Student: The target is a response regulator receiver protein from Magnetobacterium: MATKQMFVCCRKAIYQQLSLILKEYNKQIEVRYFGRTLELEEAIQRHEECCMLMLDSLMEKRPIFEFAKQLKQDCPDINTLLLVSSDATKDELVEVIEAKAVCGVLLIPFTSSQVEAYMTRICGVVNEETETPLHIKKIVTKK

The starting antibody Fv, numbered sequentially along each chain, is: VH: EVQLVESGGGLVKPGGSLKLSCAASGFTFSYGYMSWVRQTPEKRLEWVAMIRLDGSKKYYPDSVKGRFTISRDNAKNTLYLQMSSLRSEDTAMYYCARSGLRKKFDYWGQGTLVTVSS VL: DIQMTQSPASQSASLGESVTITCLASQTVRRFLAWYQQKPGKSPQLLIYAASKLADGVPSRFSGSGSGTKFSFKISSLQAEDFVSYYCQQYSSLPLTFGGGTKLEIK

Predicted structure:
Amino acid sequence: MATKQMFVCCRKAIYQQLSLILKEYNKQIEVRYFGRTLELEEAIQRHEECCMLMLDSLMEKRPIFEFAKQLKQDCPDINTLLLVSSDATKDELVEVIEAKAVCGVLLIPFTSSQVEAYMTRICGVVNEETETPLHIKKIVTKK
Amino acid sequence: EVQLVESGGGLVKPGGSLKLSCAASGFTFSYGYMSWVRQTPEKRLEWVAMIRLDGSKKYYPDSVKGRFTISRDNAKNTLYLQMSSLRSEDTAMYYCARSGLRKKFDYWGQGTLVTVSS
Amino acid sequence: DIQMTQSPASQSASLGESVTITCLASQTVRRFLAWYQQKPGKSPQLLIYAASKLADGVPSRFSGSGSGTKFSFKISSLQAEDFVSYYCQQYSSLPLTFGGGTKLEIK
Repeated sequence: MATKQMFVCCRKAIYQQLSLILKEYNKQIEVRYFGRTLELEEAIQRHEECCMLMLDSLMEKRPIFEFAKQLKQDCPDINTLLLVSSDATKDELVEVIEAKAVCGVLLIPFTSSQVEAYMTRICGVVNEETETPLHIKKIVTKK
Repeated sequence: EVQLVESGGGLVKPGGSLKLSCAASGFTFSYGYMSWVRQTPEKRLEWVAMIRLDGSKKYYPDSVKGRFTISRDNAKNTLYLQMSSLRSEDTAMYYCARSGLRKKFDYWGQGTLVTVSS
Repeated sequence: DIQMTQSPASQSASLGESVTITCLASQTVRRFLAWYQQKPGKSPQLLIYAASKLADGVPSRFSGSGSGTKFSFKISSLQAEDFVSYYCQQYSSLPLTFGGGTKLEIK
């Protein structure tokens, strides 16, 4: 059975934190890490697929918000989760959201539970190390 | 409205050189990969060059590699094709095209004619 | 390099008929195949991408199907403006390559 694939394009410091969180999903999802946007672009040009792209907004001293909008325009099938720091201006963030260029925003620093929520929502996978209490399972299944 | 307008075509002798230009408007030129595509007198379409949005990567088929150079000036919204060592088989209508990351051509210019003949 | 073999090279048909054009790839291009329409004296225009998805503004009488190495393009209920040329293009890998084209002529 084919394992789902997701992409992460981020700086080294973000990679270190994300890899620890995402290793808990190794049985369900193959995670590819890109340290440069050119490497990500080459994978997209080869039509490599992903259920989600986590994109670090502080890469490479260029307007990554514009790159996210280009990705949506060129690749509407890619679900982009944008990783944002306090450096991001309110106007840039609003513009990306209003253009519907991303499916979510994750503030840096982030927690494992915040990442896990997006893993479930966008890729449909759950951390097997986390048990859902019975009362929570009843609420979810009633919906 | 997206517009791509090519210029610089003409008659040139074999072995000669020519530089084509493509003026872009109606979209953010610096966001996208751009290409040149040519159409021969027999109406065959051939991709001849592609360039990354910032110009840092360039791609060519073997038929023109080493003879053609694609370039861009994002400040002027202009795409270029420098052609050298031209051959009779390079005679074609040359189109500027927006290719994007996925490499399909969603917008084309009107073309500029290059004729390579003695 | 992936060679694209397009057939037929020309086709005659009447208004209201349907026609089918075929492209064969020398190796798999998965679903990454586009179809273009070219009117006389004009540049090509994208009609279909990803083998079967209509580009914006393209009438529903145009359709595409296939994956891998064999692809079909169909025009249902031919209109006068449809009697022009059509090209397939693979965009799976570089170099990007086109079919040889099909000229559709009115009977």

Every structure and effect on binding here comes from computation, not experiment.

Is the mutant with heavy Y31D and G100L predicted to improve on the start?

Tutor: No, it is a large step backward. Heavy Y31 lies against target E66 and Q70, whereas aspartate probably repels E66. Heavy L100 adds packing on target D74, but the neighboring CDR-H3 contacts with target C75 and D77 disappear.

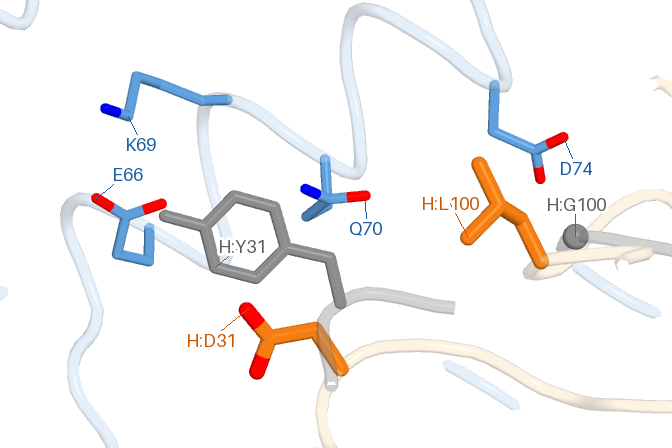
Heavy Y31D and G100L near target E66, Q70 and D74, with old side chains gray, new ones orange and target residues blue. These views use one predicted model apiece and draw its polar contacts as dashes; the discussion ignores those that don't recur across predictions.

Student: Do heavy L101D and R102G compromise predicted binding?

Tutor: Yes, severely. Heavy L101 originally nestles among target E41, I44, D74 and C75, while heavy R102 pairs with target D77. The mutant cannot be placed reliably, plausibly because aspartate suits that partly greasy, partly acidic pocket poorly.

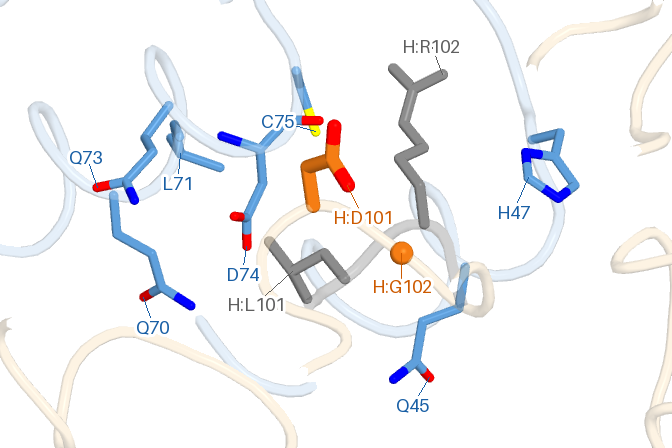
Heavy L101D and R102G overlaid on the earlier pose, near target L71, D74 and C75.

Student: Do heavy Y31K and Y33L compromise recognition of the target?

Tutor: Yes, predicted recognition suffers. In CDR-H1, lysine only grazes target P63 and E66. Leucine still touches target Q45 but, lacking a hydroxyl, loses tyrosine's hydrogen bond to target E41.

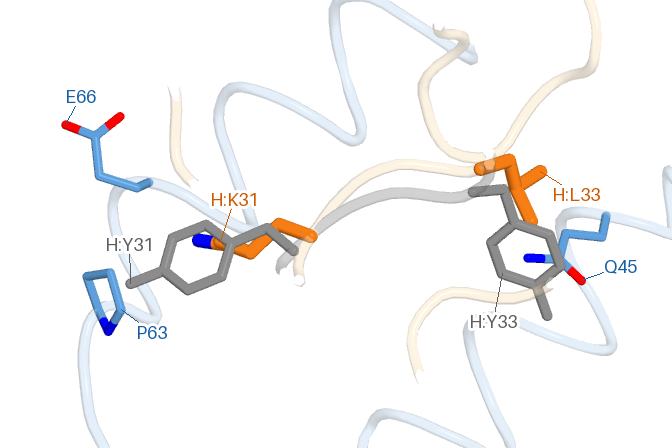
Heavy Y31K and Y33L near target Q45, P63 and E66, with the old binder overlaid on the new pose.

Student: Are heavy Y31W, heavy R102L and light F32S an expected improvement?

Tutor: No, a major setback. Tryptophan keeps target E66 but loses Q70, leucine cannot pair with target D77, and serine gives up most of phenylalanine's contact with target H47. The pose also shifts, obscuring each mutation's share.

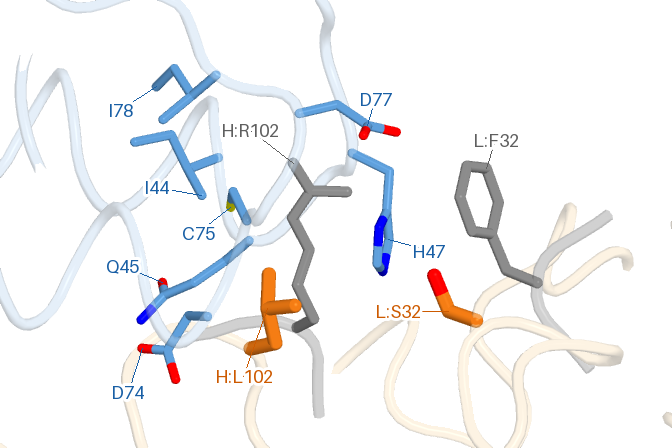
Heavy R102L and light F32S near target I44, H47 and D77.

Student: Do heavy L101R and R102L weaken modelled binding?

Tutor: Yes, greatly. Heavy R101 forms salt bridges with target E41 and D74, but the pose moves and the bridge to target D77 goes. Matching the pocket's charge is apparently not enough.

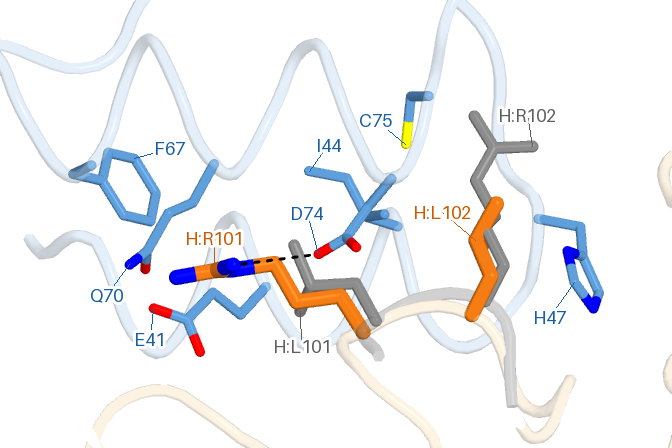
Heavy L101R and R102L near target E41, F67 and D74.

Student: Is recognition compromised by heavy K103Y and light R30Q?

Tutor: Yes, it is predicted to decline. Tyrosine still hydrogen-bonds to target Q45, though no longer to its backbone. In CDR-L1, the shorter, neutral glutamine loses both arginine's bond to the target H47 backbone and its salt bridge with target E49.

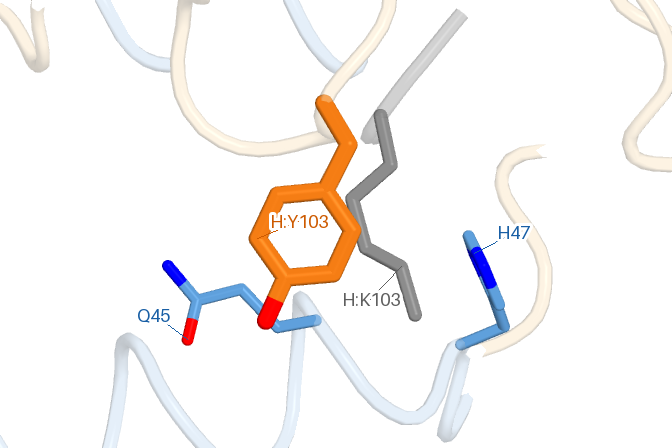
Heavy K103Y near target Q45 and H47.

Student: Are heavy T28K, L101F and R102S predicted to beat the best design so far?

Tutor: Yes, and all three carry forward. Heavy K28 reaches target E66, where threonine made no lasting contact. Heavy F101 trades target I44 and C75 for F67, Q70 and L71, keeping its backbone bond to D74. Its ring plausibly fills this hydrophobic patch better, though the mutations' contributions are inseparable. Serine surrenders the bridge to target D77, so that bridge appears dispensable.

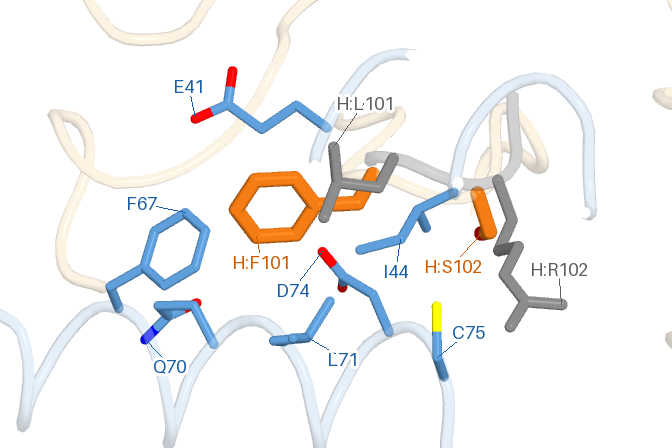
Heavy L101F and R102S near target F67, Q70, L71 and D74.

Student: Do heavy G100Y and K103N compromise predicted binding relative to that design?

Tutor: Yes. Tyrosine adds contact with target Q70, but heavy F101 stops packing against target D74, perhaps because the bulk disturbs the loop. Asparagine loses lysine's bond to the target Q45 backbone.

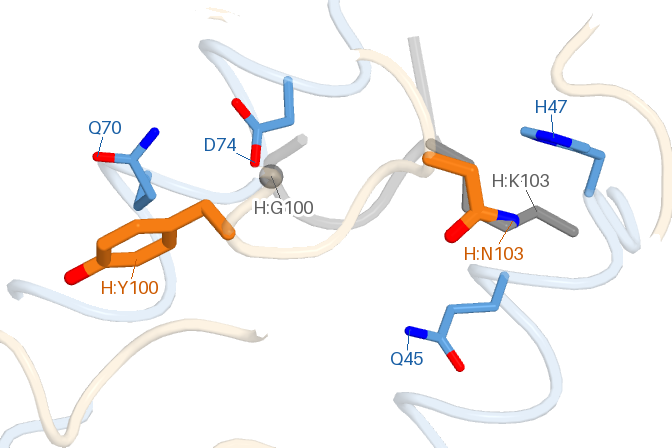
Heavy G100Y and K103N near target Q45, Q70 and D74.

Student: Do heavy Y33H, heavy D106K and light Y91S impair recognition?

Tutor: Yes, the predicted loss is large. Histidine holds target Q45 but loses E41. Serine keeps the backbone bond to target H47 without tyrosine's packing. Lysine removes a negative charge near target D74, and heavy R98 now pairs with that aspartate, apparently without compensating.

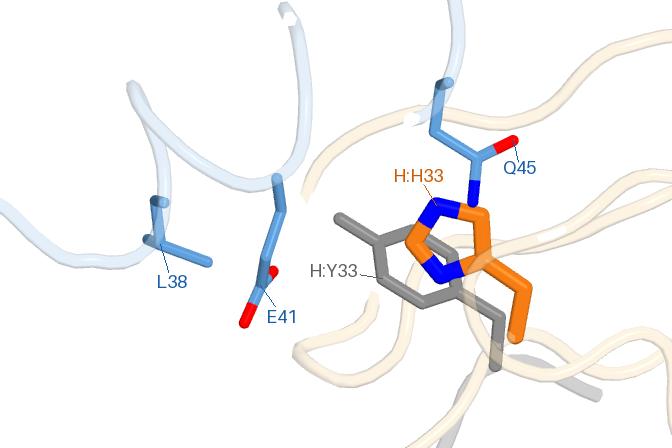
Heavy Y33H near target L38, E41 and Q45.

Student: Are heavy S102Q and light Y49I a predicted improvement?

Tutor: No, a step backward. Glutamine adds hydrogen bonds to target I44 and H47, and isoleucine touches target P76 as tyrosine did. However, heavy K28 leaves target E66, and heavy R52 switches from target E41 to E42. These rearrangements may outweigh the gains.

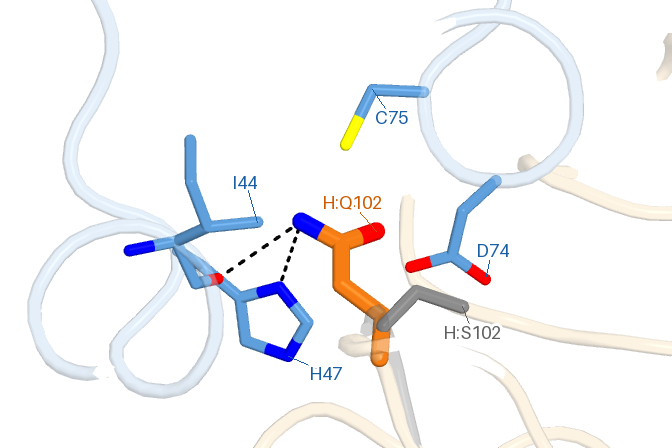
Heavy S102Q near target I44, H47 and C75.

Student: Do heavy Y33N, Y59R and F101W compromise expected binding?

Tutor: Yes, badly. Tryptophan keeps phenylalanine's contacts and adds target I44, while arginine loses only a glancing contact with target Q45. Asparagine forfeits the hydrogen bonds to target E41 and Q45, the likelier cost.

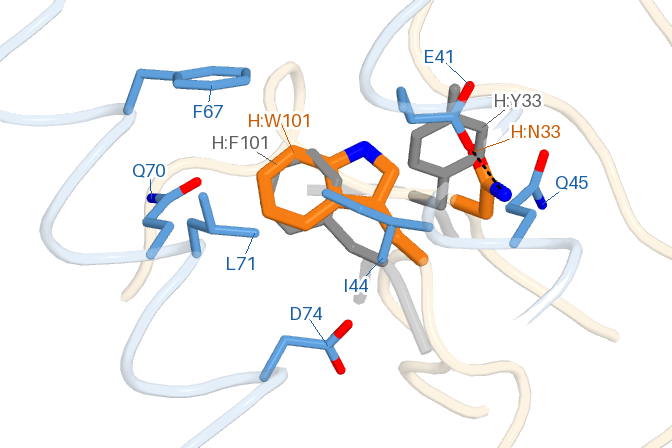
Heavy F101W and Y33N near target E41, I44, Q45 and F67.

Student: Does recognition suffer with heavy K28F, heavy F101L and light Y91K?

Tutor: Yes, sharply, in the prediction. Heavy F28 only brushes target E66, leucine loses target Q70 and L71, and light K91 retains the backbone bond to target H47 but not the packing. All three thin the interface.

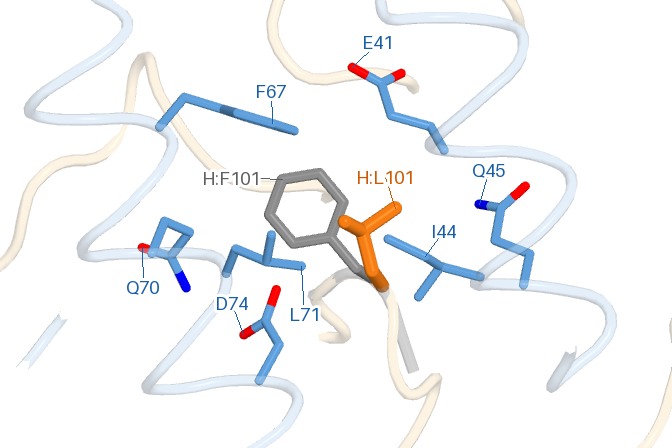
Heavy F101L near target F67, Q70 and L71.

Student: Do heavy Y31S and light Y49D improve predicted binding?

Tutor: Yes, and this mutant becomes the best design so far. Serine keeps target Q70 while releasing P63 and E66. Aspartate, in the framework, lets go of target P76. Heavy R52 gains a hydrogen bond to target T37, but the contacts do not clearly explain the improvement.

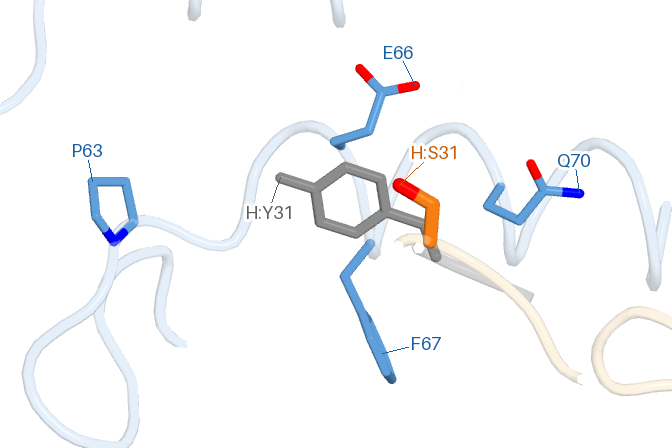
Heavy Y31S near target P63, E66 and Q70.

Student: Do heavy F101Y, heavy S102H and light R30H compromise modelled binding?

Tutor: Yes, substantially. Tyrosine preserves phenylalanine's contacts, though its hydroxyl may be awkward to bury. Heavy H102 exchanges target D74 for I44, H47 and C75. Light H30 loses the links to target H47 and E49, the clearest loss.

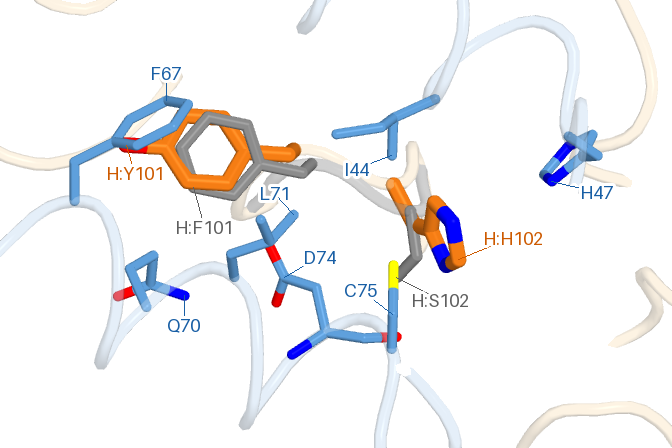
Heavy F101Y and S102H near target I44, H47, F67 and L71.

Student: Do heavy Y59N, heavy F101K and light F32I compromise recognition?

Tutor: Yes, predicted recognition falls steeply, and no dependable pose emerges. Heavy Y59 was peripheral, so I suspect replacing the rings that rest on target F67, L71 and H47 matters more.

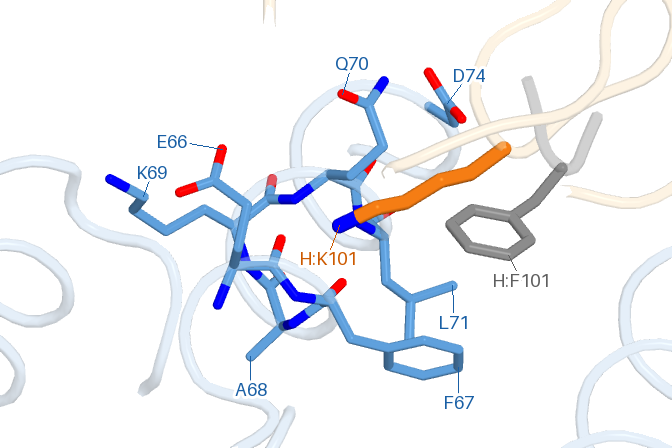
Heavy F101K overlaid on the earlier pose, near target F67, L71 and D74.

Student: Are heavy K57T, heavy S102R and light S92E expected to be an improvement?

Tutor: No, they set the design back. Arginine restores the bridge to target D77, but threonine nearly loses target L38. Glutamate hardly touches the target, and light R30 releases target H47 and E49, perhaps diverted by the new negative charge.

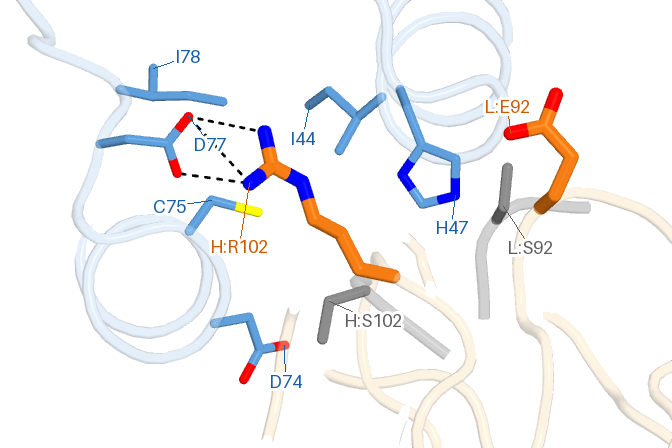
Heavy S102R and light S92E near target H47, C75 and D77.

Student: Do heavy S102G, light R30K and light F32L compromise predicted binding?

Tutor: Yes. Glycine loosens contact with target D74, while leucine still meets target H47. Lysine keeps arginine's charge yet loses target H47 and E49, suggesting that reach and hydrogen-bonding geometry matter. Heavy K103 and light Y91 also lose hydrogen bonds.

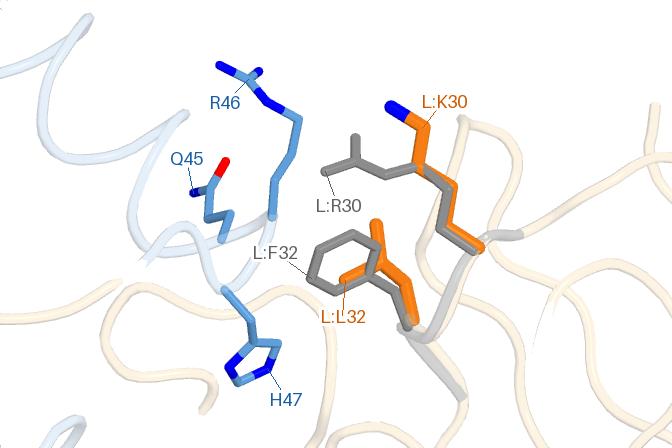
Light R30K and F32L near target Q45, R46 and H47, with the old binder overlaid on the new pose.

Student: Which design is best overall?

Tutor: The predictions favor the one carrying heavy T28K, Y31S, L101F and R102S with light Y49D: VH: EVQLVESGGGLVKPGGSLKLSCAASGFKFSSGYMSWVRQTPEKRLEWVAMIRLDGSKKYYPDSVKGRFTISRDNAKNTLYLQMSSLRSEDTAMYYCARSGFSKKFDYWGQGTLVTVSS VL: DIQMTQSPASQSASLGESVTITCLASQTVRRFLAWYQQKPGKSPQLLIDAASKLADGVPSRFSGSGSGTKFSFKISSLQAEDFVSYYCQQYSSLPLTFGGGTKLEIK

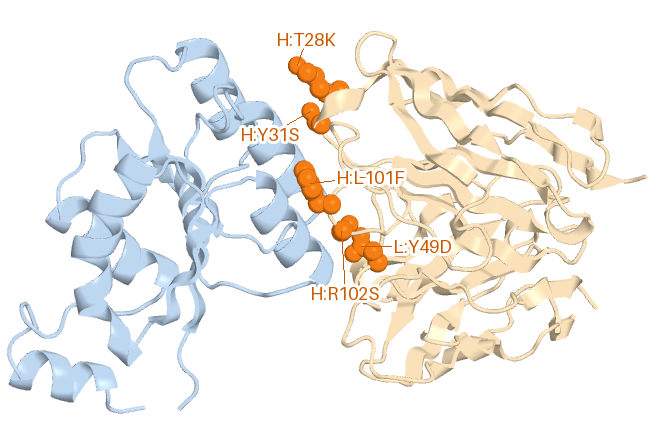
The final complex, with the target pale blue, the binder pale orange and side chains that differ from the start as orange spheres.

Student: What does this target want from a binder?

Tutor: The predictions favor phenylalanine at heavy 101 against target F67 and L71, and tyrosine at heavy 33 hydrogen-bonding to target E41 and Q45. They favor the aromatic light F32 and Y91 around target H47. Long basic side chains complete the interface: light R30 and R31 at target E49, heavy R52 at target E41, heavy K103 at target Q45 and heavy K28 at target E66. Serine suffices at heavy 31 and 102.

Mutants fare worse in the predictions when they put a charge at heavy 101, add bulk at heavy 100, or replace heavy Y33 or light R30, even where new contacts appear. Because mutations always come in groups, each single-position preference remains an inference.